# Mutating a minibinder against holo-[acyl-carrier-protein] synthase

The target is bacterial holo-[acyl-carrier-protein] synthase.

Target sequence: MDILGHGIDVIDIGRIGKLMAGSEDFLSGWFTSRELAALEARGSQSRVVGGRIAAKEAVAKALGSGFAGEVSWQDIEIPATNAGAPTVELSGGAAELARSLGITKFVVSISHSRTVAVASAIAVGSTTAIPSQRT

Starting binder sequence: MREFTEANYEEMIRILTNIIHDRAENGAVEITMLPVQDGKIVLVAIRYYIKIGEGIYTRYIEFYRFTVDDKGRLIKEFLGVRIKIVN

Predicted structure:
């Protein structure tokens, strides 16, 4: 399997905390209902929120799209963390784009301290090119 | 050298995330990954800055090489660092 894209993002946790305090709707712009429930069950800590936002950004960069066109924040889910590495679930435009690029999996890592959260993502898979032809 | 498996990529990205995290507490960090030799070698550059005076910074670019040995183990090699004072 090959690396087809990569991205990183660094988030200021203090800034996330201020944004959360300033708007009750802040998290709904970034997260699905499933993600919101998982974050709320863990107390919606700004460190955890920041890590998940950084992970979505890193994945979007690894896709090569950012959050433009058919790719939205909710298309990239980072499910509740367990003891293993974070996982990525794609839907909608993000899933379609990943499939078109031959991406079969994302490998993601998140690290955070009191001040910063960092996420790194690698898109892996195989390039399969099928020429588009009109006859 | 062997091709990277999914487990090798998971280990590599975990190592890189920890390095980036340690550097990011000093300021902005940038990373470049370059697969070469049909993806059997991944070259990585990590760029960051440390303030050493008013408007004066030291720019670091650290270089790493990742491979997988014949036993399937991820091998990290630090290739060196380029350092420049900027103002």
């Amino acid at each position: 399997m090959d690396i087809l894209g990569h991205g990183i993002d660094v988030i200021d946790i203090g800034r996330i905390g201020k944004l959360m305090a300033g708007s009750e709707d802040f998290l709904s712009g970034w997260f699905t209902s499933r993600e919101l429930a998982a974050l709320e069950a863990r107390g919606s800590q700004s460190r955890v929120v920041g890590g998940r936002i950084a992970a979505k950004e890193a994945v979007a960069k690894a896709l090569g799209s950012g959050f433009a066109g058919e790719v939205s924040w909710q298309d990239i889910e980072i499910p509740a963390t367990n003891a293993g590495a974070p996982t990525v679930e794609l839907s909608g435009g993000a899933a379609e784009l990943a499939r078109s690029l031959g991406i079969t999996k994302f490998v993601v890592s998140i690290s955070h301290s009191r001040t910063v959260a960092v996420a790194s993502a690698i898109a892996v898979g195989s390039t399969t090119a099928i020429p588009s032809q009109r006859t | 050298m062997r091709e990277f498996t999914e487990a090798n990529y998971e280990e590599m990205i975990r190592i890189l995330t920890n390095i980036i995290h340690d550097r990011a507490e000093n300021g902005a960090v940038e990373i470049t990954m370059l697969p070469v030799q049909d993806g059997k070698i991944v070259l990585v550059a990590i760029r960051y800055y440390i303030k050493i005076g008013e408007g004066i910074y030291t720019r670091y670019i650290e270089f790493y090489r990742f491979t997988v040995d014949d036993k399937g183990r991820l091998i990290k090699e630090f290739l060196g660092v380029r350092i420049k004072i900027v103002n």

All structures and binding outcomes here are computational predictions, and none has been measured.

## Trial 1: Leu34Ser/Val36Gln

With Leu34Ser/Val36Gln, the binder outperforms the starting design in silico. Both positions lie in its first strand, and neither holds a steady contact with the target before or after turning polar. Elsewhere, binder Thr17 stops packing against target Ser111. The contacts do not explain the gain, but the pair becomes part of the baseline.

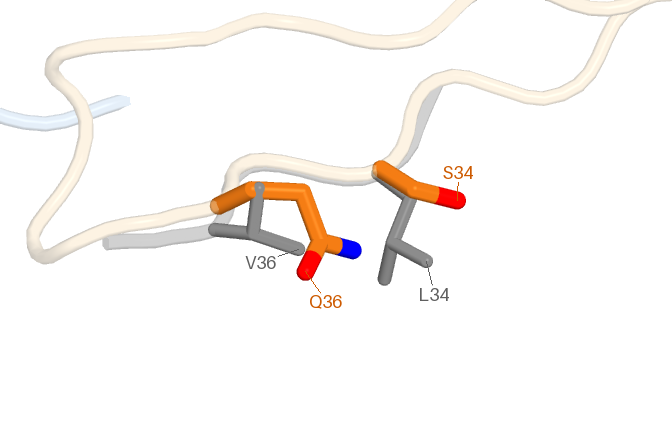
Leu34Ser/Val36Gln, with old side chains gray and new ones orange; target residues, blue in close-ups, are too distant to appear here. The close-ups each come from a single predicted structure, whose polar contacts are dashed; some don't hold up in repeat predictions, and the text doesn't count them.

## Trial 2: Arg14Asn/Met33Leu

Arg14Asn/Met33Leu leaves predicted binding about the same. In the binder's first helix, Arg14 only grazes target Ser109, whereas the shorter Asn hydrogen-bonds to it. In the first strand, Leu33 covers target His6 and Ile122 just as Met did. Binder Glu25 loses a hydrogen bond to target Ser113, which may offset the new one. The baseline stays.

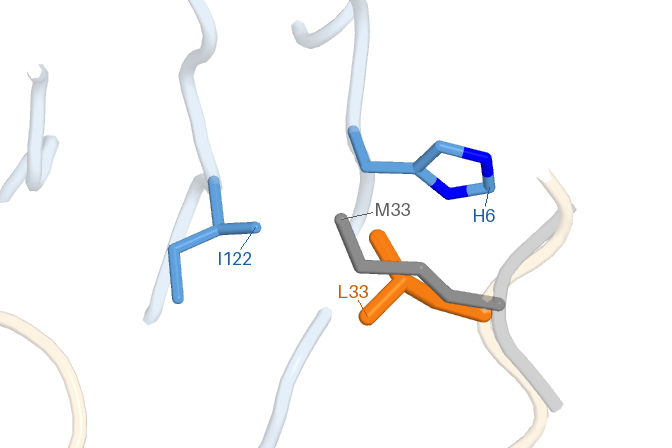
Met33Leu beside target His6 and Ile122.

## Trial 3: Tyr9Arg/Ile31Met

Tyr9Arg/Ile31Met is predicted to be tolerated, with no real gain. In the first helix, Arg9 preserves the tyrosine's hydrogen bond to the target Met1 backbone and its packing on Ile122 and Val124, but no longer packs on Met1 or Ile3. In a binder loop, Met31 keeps target Ile8 and adds packing and a backbone hydrogen bond with His6. Binder His21 and Glu25 lose hydrogen bonds to target Ser113. Gains and losses plausibly cancel, and neither mutation is kept.

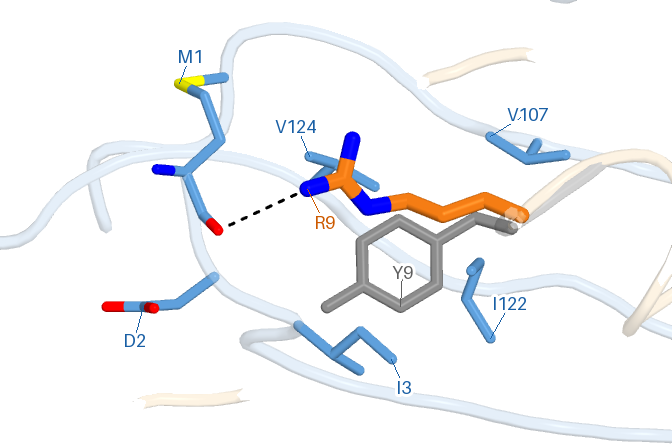
Tyr9Arg among target Met1, Ile3, Ile122 and Val124.

## Trial 4: Ile13Pro

Predicted binding is far weaker with Ile13Pro. Binder Ile13 sits within the first helix and rests on target Val107 and Ser120; with proline, the model cannot place the binder confidently. Proline has no backbone NH to donate to a helical hydrogen bond, so it probably distorts the helix that carries much of the interface. The mutation is discarded.

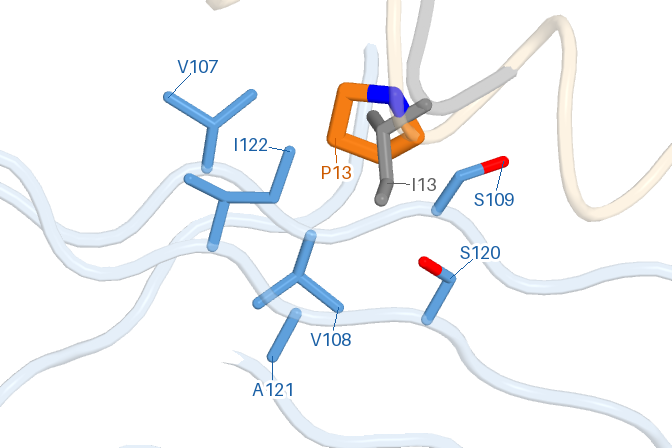
Ile13Pro near target Val107, Ser120 and Ile122.

## Trial 5: Ile31Ser/Leu43Asn

By the model, Ile31Ser/Leu43Asn makes the binder far more likely to bind. Loop residue Ile31 packs only on target Ile8. Serine retains that contact, packs on His6 as well and hydrogen-bonds to it, offering a polar partner where isoleucine has only hydrocarbon. Position 43, in the second strand, has no lasting target contact as Leu or Asn. Binder Met33 also gains packing on target Ile3.

The His6 contact is an appealing explanation, but the mutations arrive together, so neither can take the credit alone. Both enter the baseline.

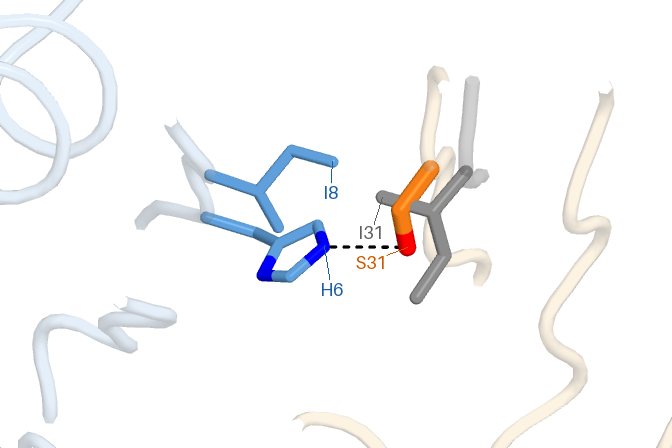
Ile31Ser beside target His6 and Ile8.

## Trial 6: Met12Arg

Met12Arg underperforms the baseline by a wide margin in silico. Met12, in the binder's first helix, only brushes target Ile3 and Ile122, yet replacing it leaves no reliable binding pose. A charge may be costly beside these nonpolar residues, or methionine may support the binder's own fold. Met12 stays.

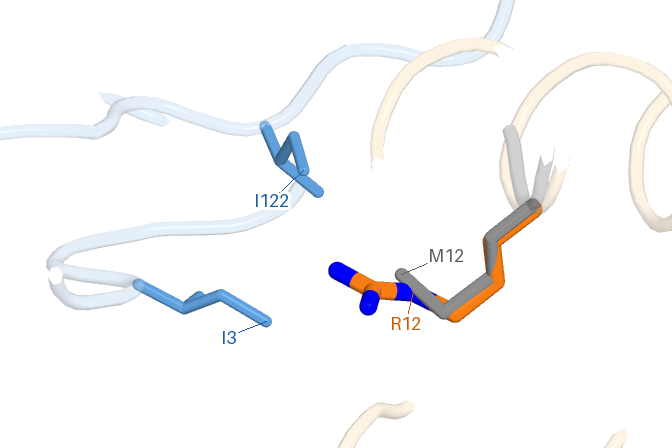
Met12Arg laid onto the earlier design's pose, near target Ile3 and Ile122.

## Trial 7: Ile13Val/Ser31Ile

Ile13Val/Ser31Ile is predicted to be damaging. Binder Val13 keeps the contacts with target Val107 and Ser120 and adds Val108, Ser109 and Ile122. Restoring Ile31, however, removes the packing and hydrogen bond with target His6, and binder Met33 loses target Ile3. This fits a benefit from Ser31, although valine's modest helix propensity could also contribute. Touching more residues does not ensure a better prediction, and the baseline is retained.

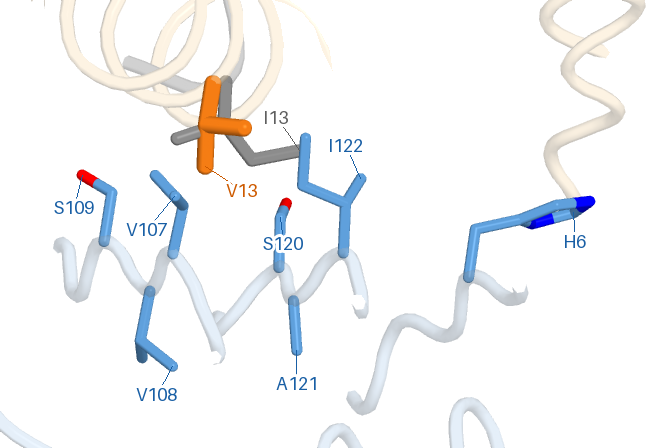
Ile13Val near target Val107, Val108, Ser109, Ser120 and Ile122.

## Trial 8: Arg14Thr/Thr17Gln

Predicted binding weakens with Arg14Thr/Thr17Gln. Both sit in the first helix, where Thr14, like Arg, scarcely reaches target Ser109. Binder Thr17 packs on target Ser109, Ile110, Ser111 and Val118 and hydrogen-bonds to Ser120. Glutamine adds hydrogen bonds to Ser111 and the backbones of Val118 and Ser120, and reaches Ala119, but gives up packing on Ile110 and Ser111.

Binder Tyr9, Ile20 and Pro35 also lose packing, suggesting that the longer side chain disturbs a close fit, though it is not tested alone. The pair is dropped.

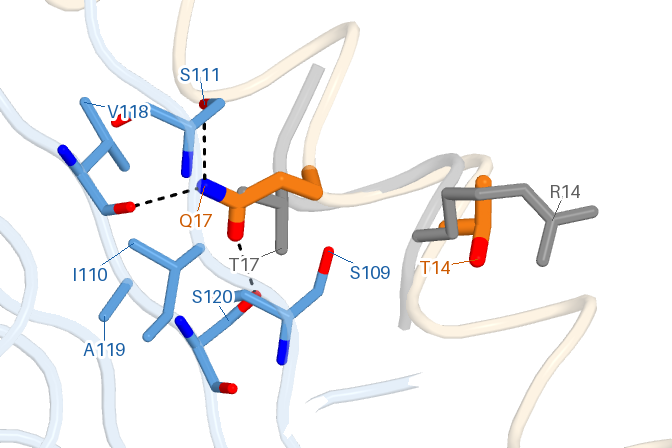
Thr17Gln and Arg14Thr facing target Ser109, Ser111, Val118 and Ser120.

## Trial 9: Phe4Leu

Phe4Leu makes no appreciable difference in silico. This binder loop position has no steady target contact with either side chain. A salt bridge appears between binder Glu10 and target Lys105, without a predicted benefit, and the baseline keeps Phe4.

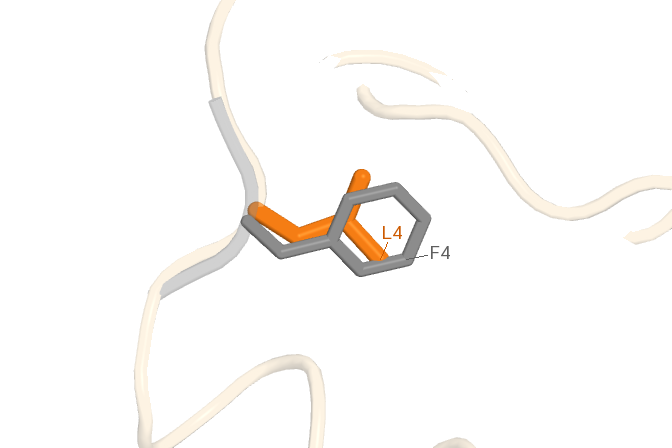
Phe4Leu, with no target residue near enough to draw.

## Trial 10: Glu6Lys/Tyr9Arg

With Glu6Lys/Tyr9Arg, the binder is far less likely to bind, by the model. Glu6, in the first helix, packs on target Met1 and Lys105 and forms a salt bridge with the latter. Tyr9 lies against target Met1, Ile3, Ile122 and Val124. Neither replacement holds any steady contact, the pose shifts, and binder Thr17 and Ala24 lose packing farther along the helix.

Since Arg9 is tolerated in trial 3, suspicion falls on the charge reversal opposite Lys105, or on the two positive charges together. Neither is adopted.

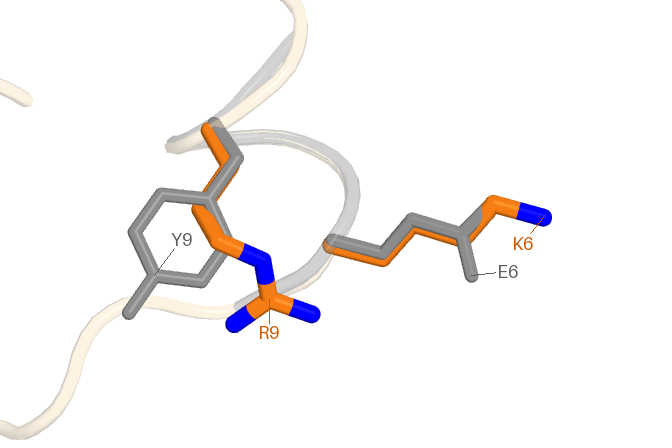
Tyr9Arg and Glu6Lys, with the old binder laid onto the new pose and no target residue near enough to draw.

## Trial 11: Tyr9Trp/Glu10Asp

The Tyr9Trp/Glu10Asp variant underperforms in silico. Binder Trp9 covers the same nonpolar patch as tyrosine but loses the hydrogen bond to the target Met1 backbone. Next to it, the shorter Asp10 hardly reaches target Val107, on which Glu10 packs, and binder Glu6 loses target Met1. Tryptophan's bulk or aspartate's short reach and poorer helix propensity could be responsible. The baseline is unchanged.

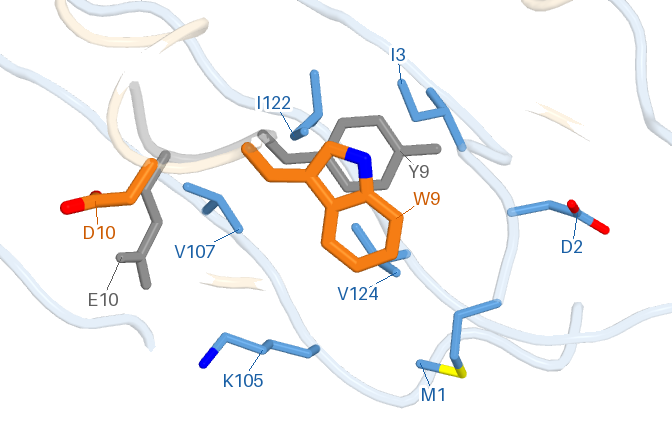
Tyr9Trp/Glu10Asp near target Met1, Ile3, Val107, Ile122 and Val124.

## Trial 12: Ile13Ala/Asp38Phe

Ile13Ala/Asp38Phe performs on a par with the baseline in silico. Binder Ala13 trades packing on target Val107 and Ser120 for packing on Ile122 and a backbone hydrogen bond to Ser120. Its neighbors seem to compensate, with Tyr9 reaching target Val107 and Met12 settling on Ile122. Position 38, in the first strand, stays clear of the target.

Tolerance of alanine suggests that proline's predicted cost comes from the backbone more than from lost bulk. The pair is not carried forward.

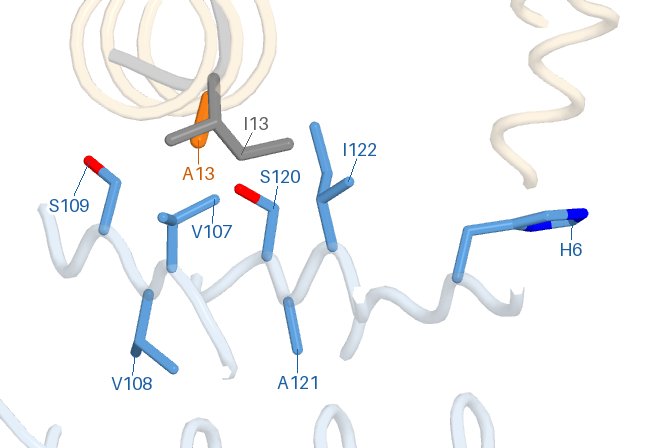
Ile13Ala near target Val107, Ser120 and Ile122.

## Trial 13: Pro35Val

Pro35Val is predicted to be advantageous. In the binder's first strand, Pro35 packs on target Ile3. Valine keeps this contact and adds packing and a backbone hydrogen bond with His6. Binder Met33 also gains a backbone hydrogen bond to His6 and packs on target Ile8, although Ser31 loses its hydrogen bond to His6.

Valine favors strands and supplies the NH that proline lacks, so it probably lets this strand pair better with the target's. Made alone, the mutation can be credited with the gain, and it joins the baseline.

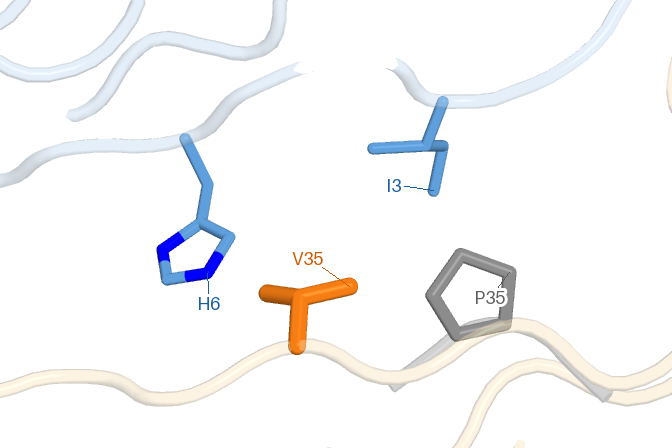
Pro35Val beside target Ile3 and His6, with the old binder laid onto the new pose.

## Trial 14: Tyr9Leu/Arg14Asn

Predicted binding holds level with Tyr9Leu/Arg14Asn. Binder Leu9 retains only packing on target Met1, giving up the hydrogen bond and the contacts with Ile3, Val107, Ile122 and Val124. Asn14 again hydrogen-bonds to target Ser109, and binder Gln37 picks up the Met1 backbone, perhaps making up the difference. Tyrosine's hydrogen bond thus looks dispensable here, so its loss is a doubtful explanation for trial 11. The baseline stands.

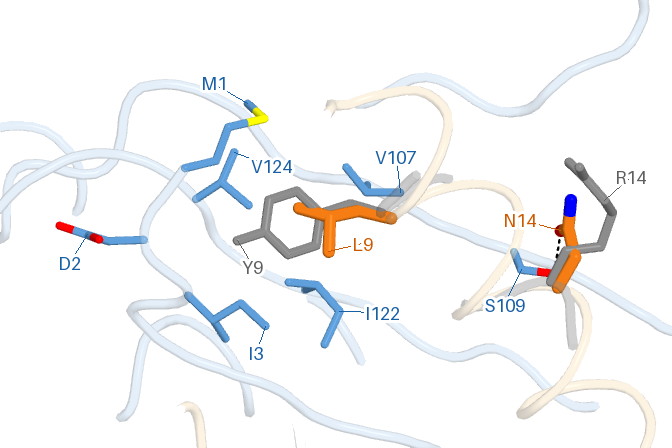
Tyr9Leu/Arg14Asn near target Met1, Ile3, Ser109, Ile122 and Val124.

## Trial 15: Lys84Arg

Lys84Arg is predicted to be neutral. It preserves a positive charge in the binder's fourth strand, where neither side chain engages the target. Lys84 remains.

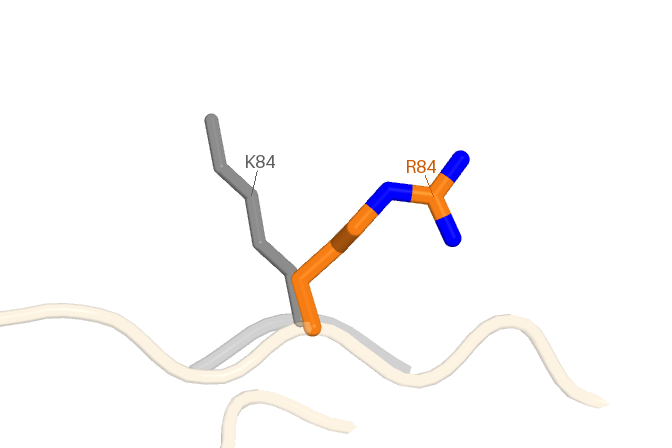
Lys84Arg, with no target residue close enough to show.

## Trial 16: Ile75Val

By the model, Ile75Val leaves the binder about as likely to bind. It trims a branched nonpolar side chain in the fourth strand, away from the interface, and is not retained.

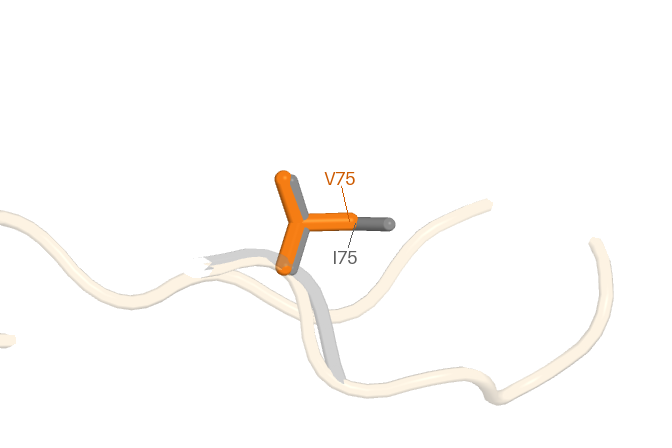
Ile75Val, too far from the target for any of its residues to be drawn.

## Trial 17: Glu10Trp/Gln37His

Glu10Trp/Gln37His weakens predicted binding. In the first helix, Trp10 keeps glutamate's contact with target Val107 and extends to Ala85 and Val108. In the first strand, His37 preserves glutamine's packing on target Asp2 and hydrogen bond to the Ile3 backbone, and also packs on Ile3. Added contacts do not account for the decline; losing a negative charge near target Lys105 is one possibility. The pair is set aside.

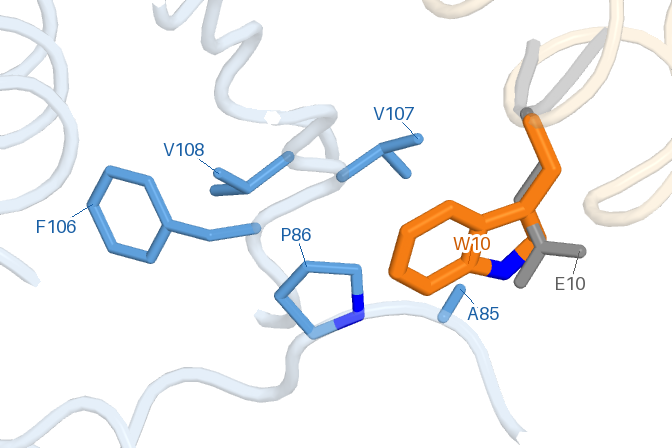
Glu10Trp near target Ala85, Val107 and Val108.

## The final design

The best design is the baseline from trial 13, carrying Ile31Ser/Leu34Ser/Pro35Val/Val36Gln/Leu43Asn. It far outperforms the start in silico, and its interface is predicted with confidence.

Final binder sequence: MREFTEANYEEMIRILTNIIHDRAENGAVESTMSVQQDGKIVNVAIRYYIKIGEGIYTRYIEFYRFTVDDKGRLIKEFLGVRIKIVN

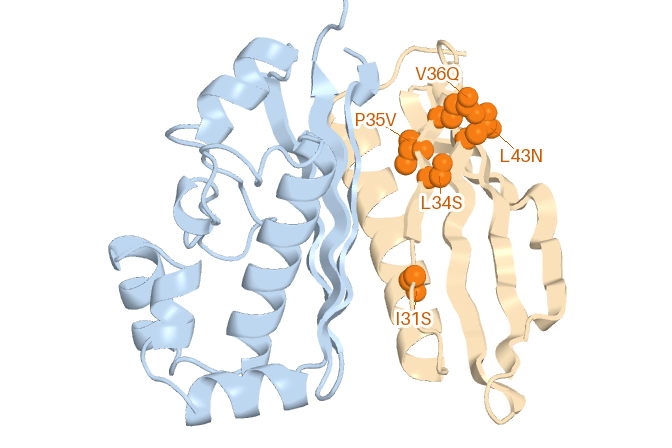
The final complex, with the target pale blue, the binder pale orange and side chains that differ from the start as orange spheres.

## What this target wants from a binder

The predictions favor an unbroken helix lying across the target's strands. Binder Glu6 supplies a negative charge for target Lys105, while Tyr9, Glu10 and Ile13 cover the nonpolar patch of Met1, Ile3, Val107, Ile122 and Val124. In paired mutations, position 9 tolerates Leu and sometimes Arg, and position 13 tolerates Ala. Compact, polar Thr17 suits target Ser109 and Ser120. Farther along, nonpolar Ile20 meets target Ile8 and Val118, while His21 and Glu25 provide hydrogen bonds to Ser111, Ser113 and Thr115, though these binder positions are untested.

The model also favors a strand running along the target's N-terminal segment, with binder Met33, Val35 and Gln37 making backbone hydrogen bonds with His6 and Ile3. Valine in place of proline at 35 is the best-isolated gain. Serine at 31 and polar residues at 34, 36 and 43 are favored only as parts of pairs.

The clearest things to avoid, by these predictions, are proline at 13, arginine at 12, and positive charges at 6 and 9 together. Gln17, Trp9, and Asp or Trp at 10 all occur in pairs with weaker predicted binding, so they merit caution even where they add contacts.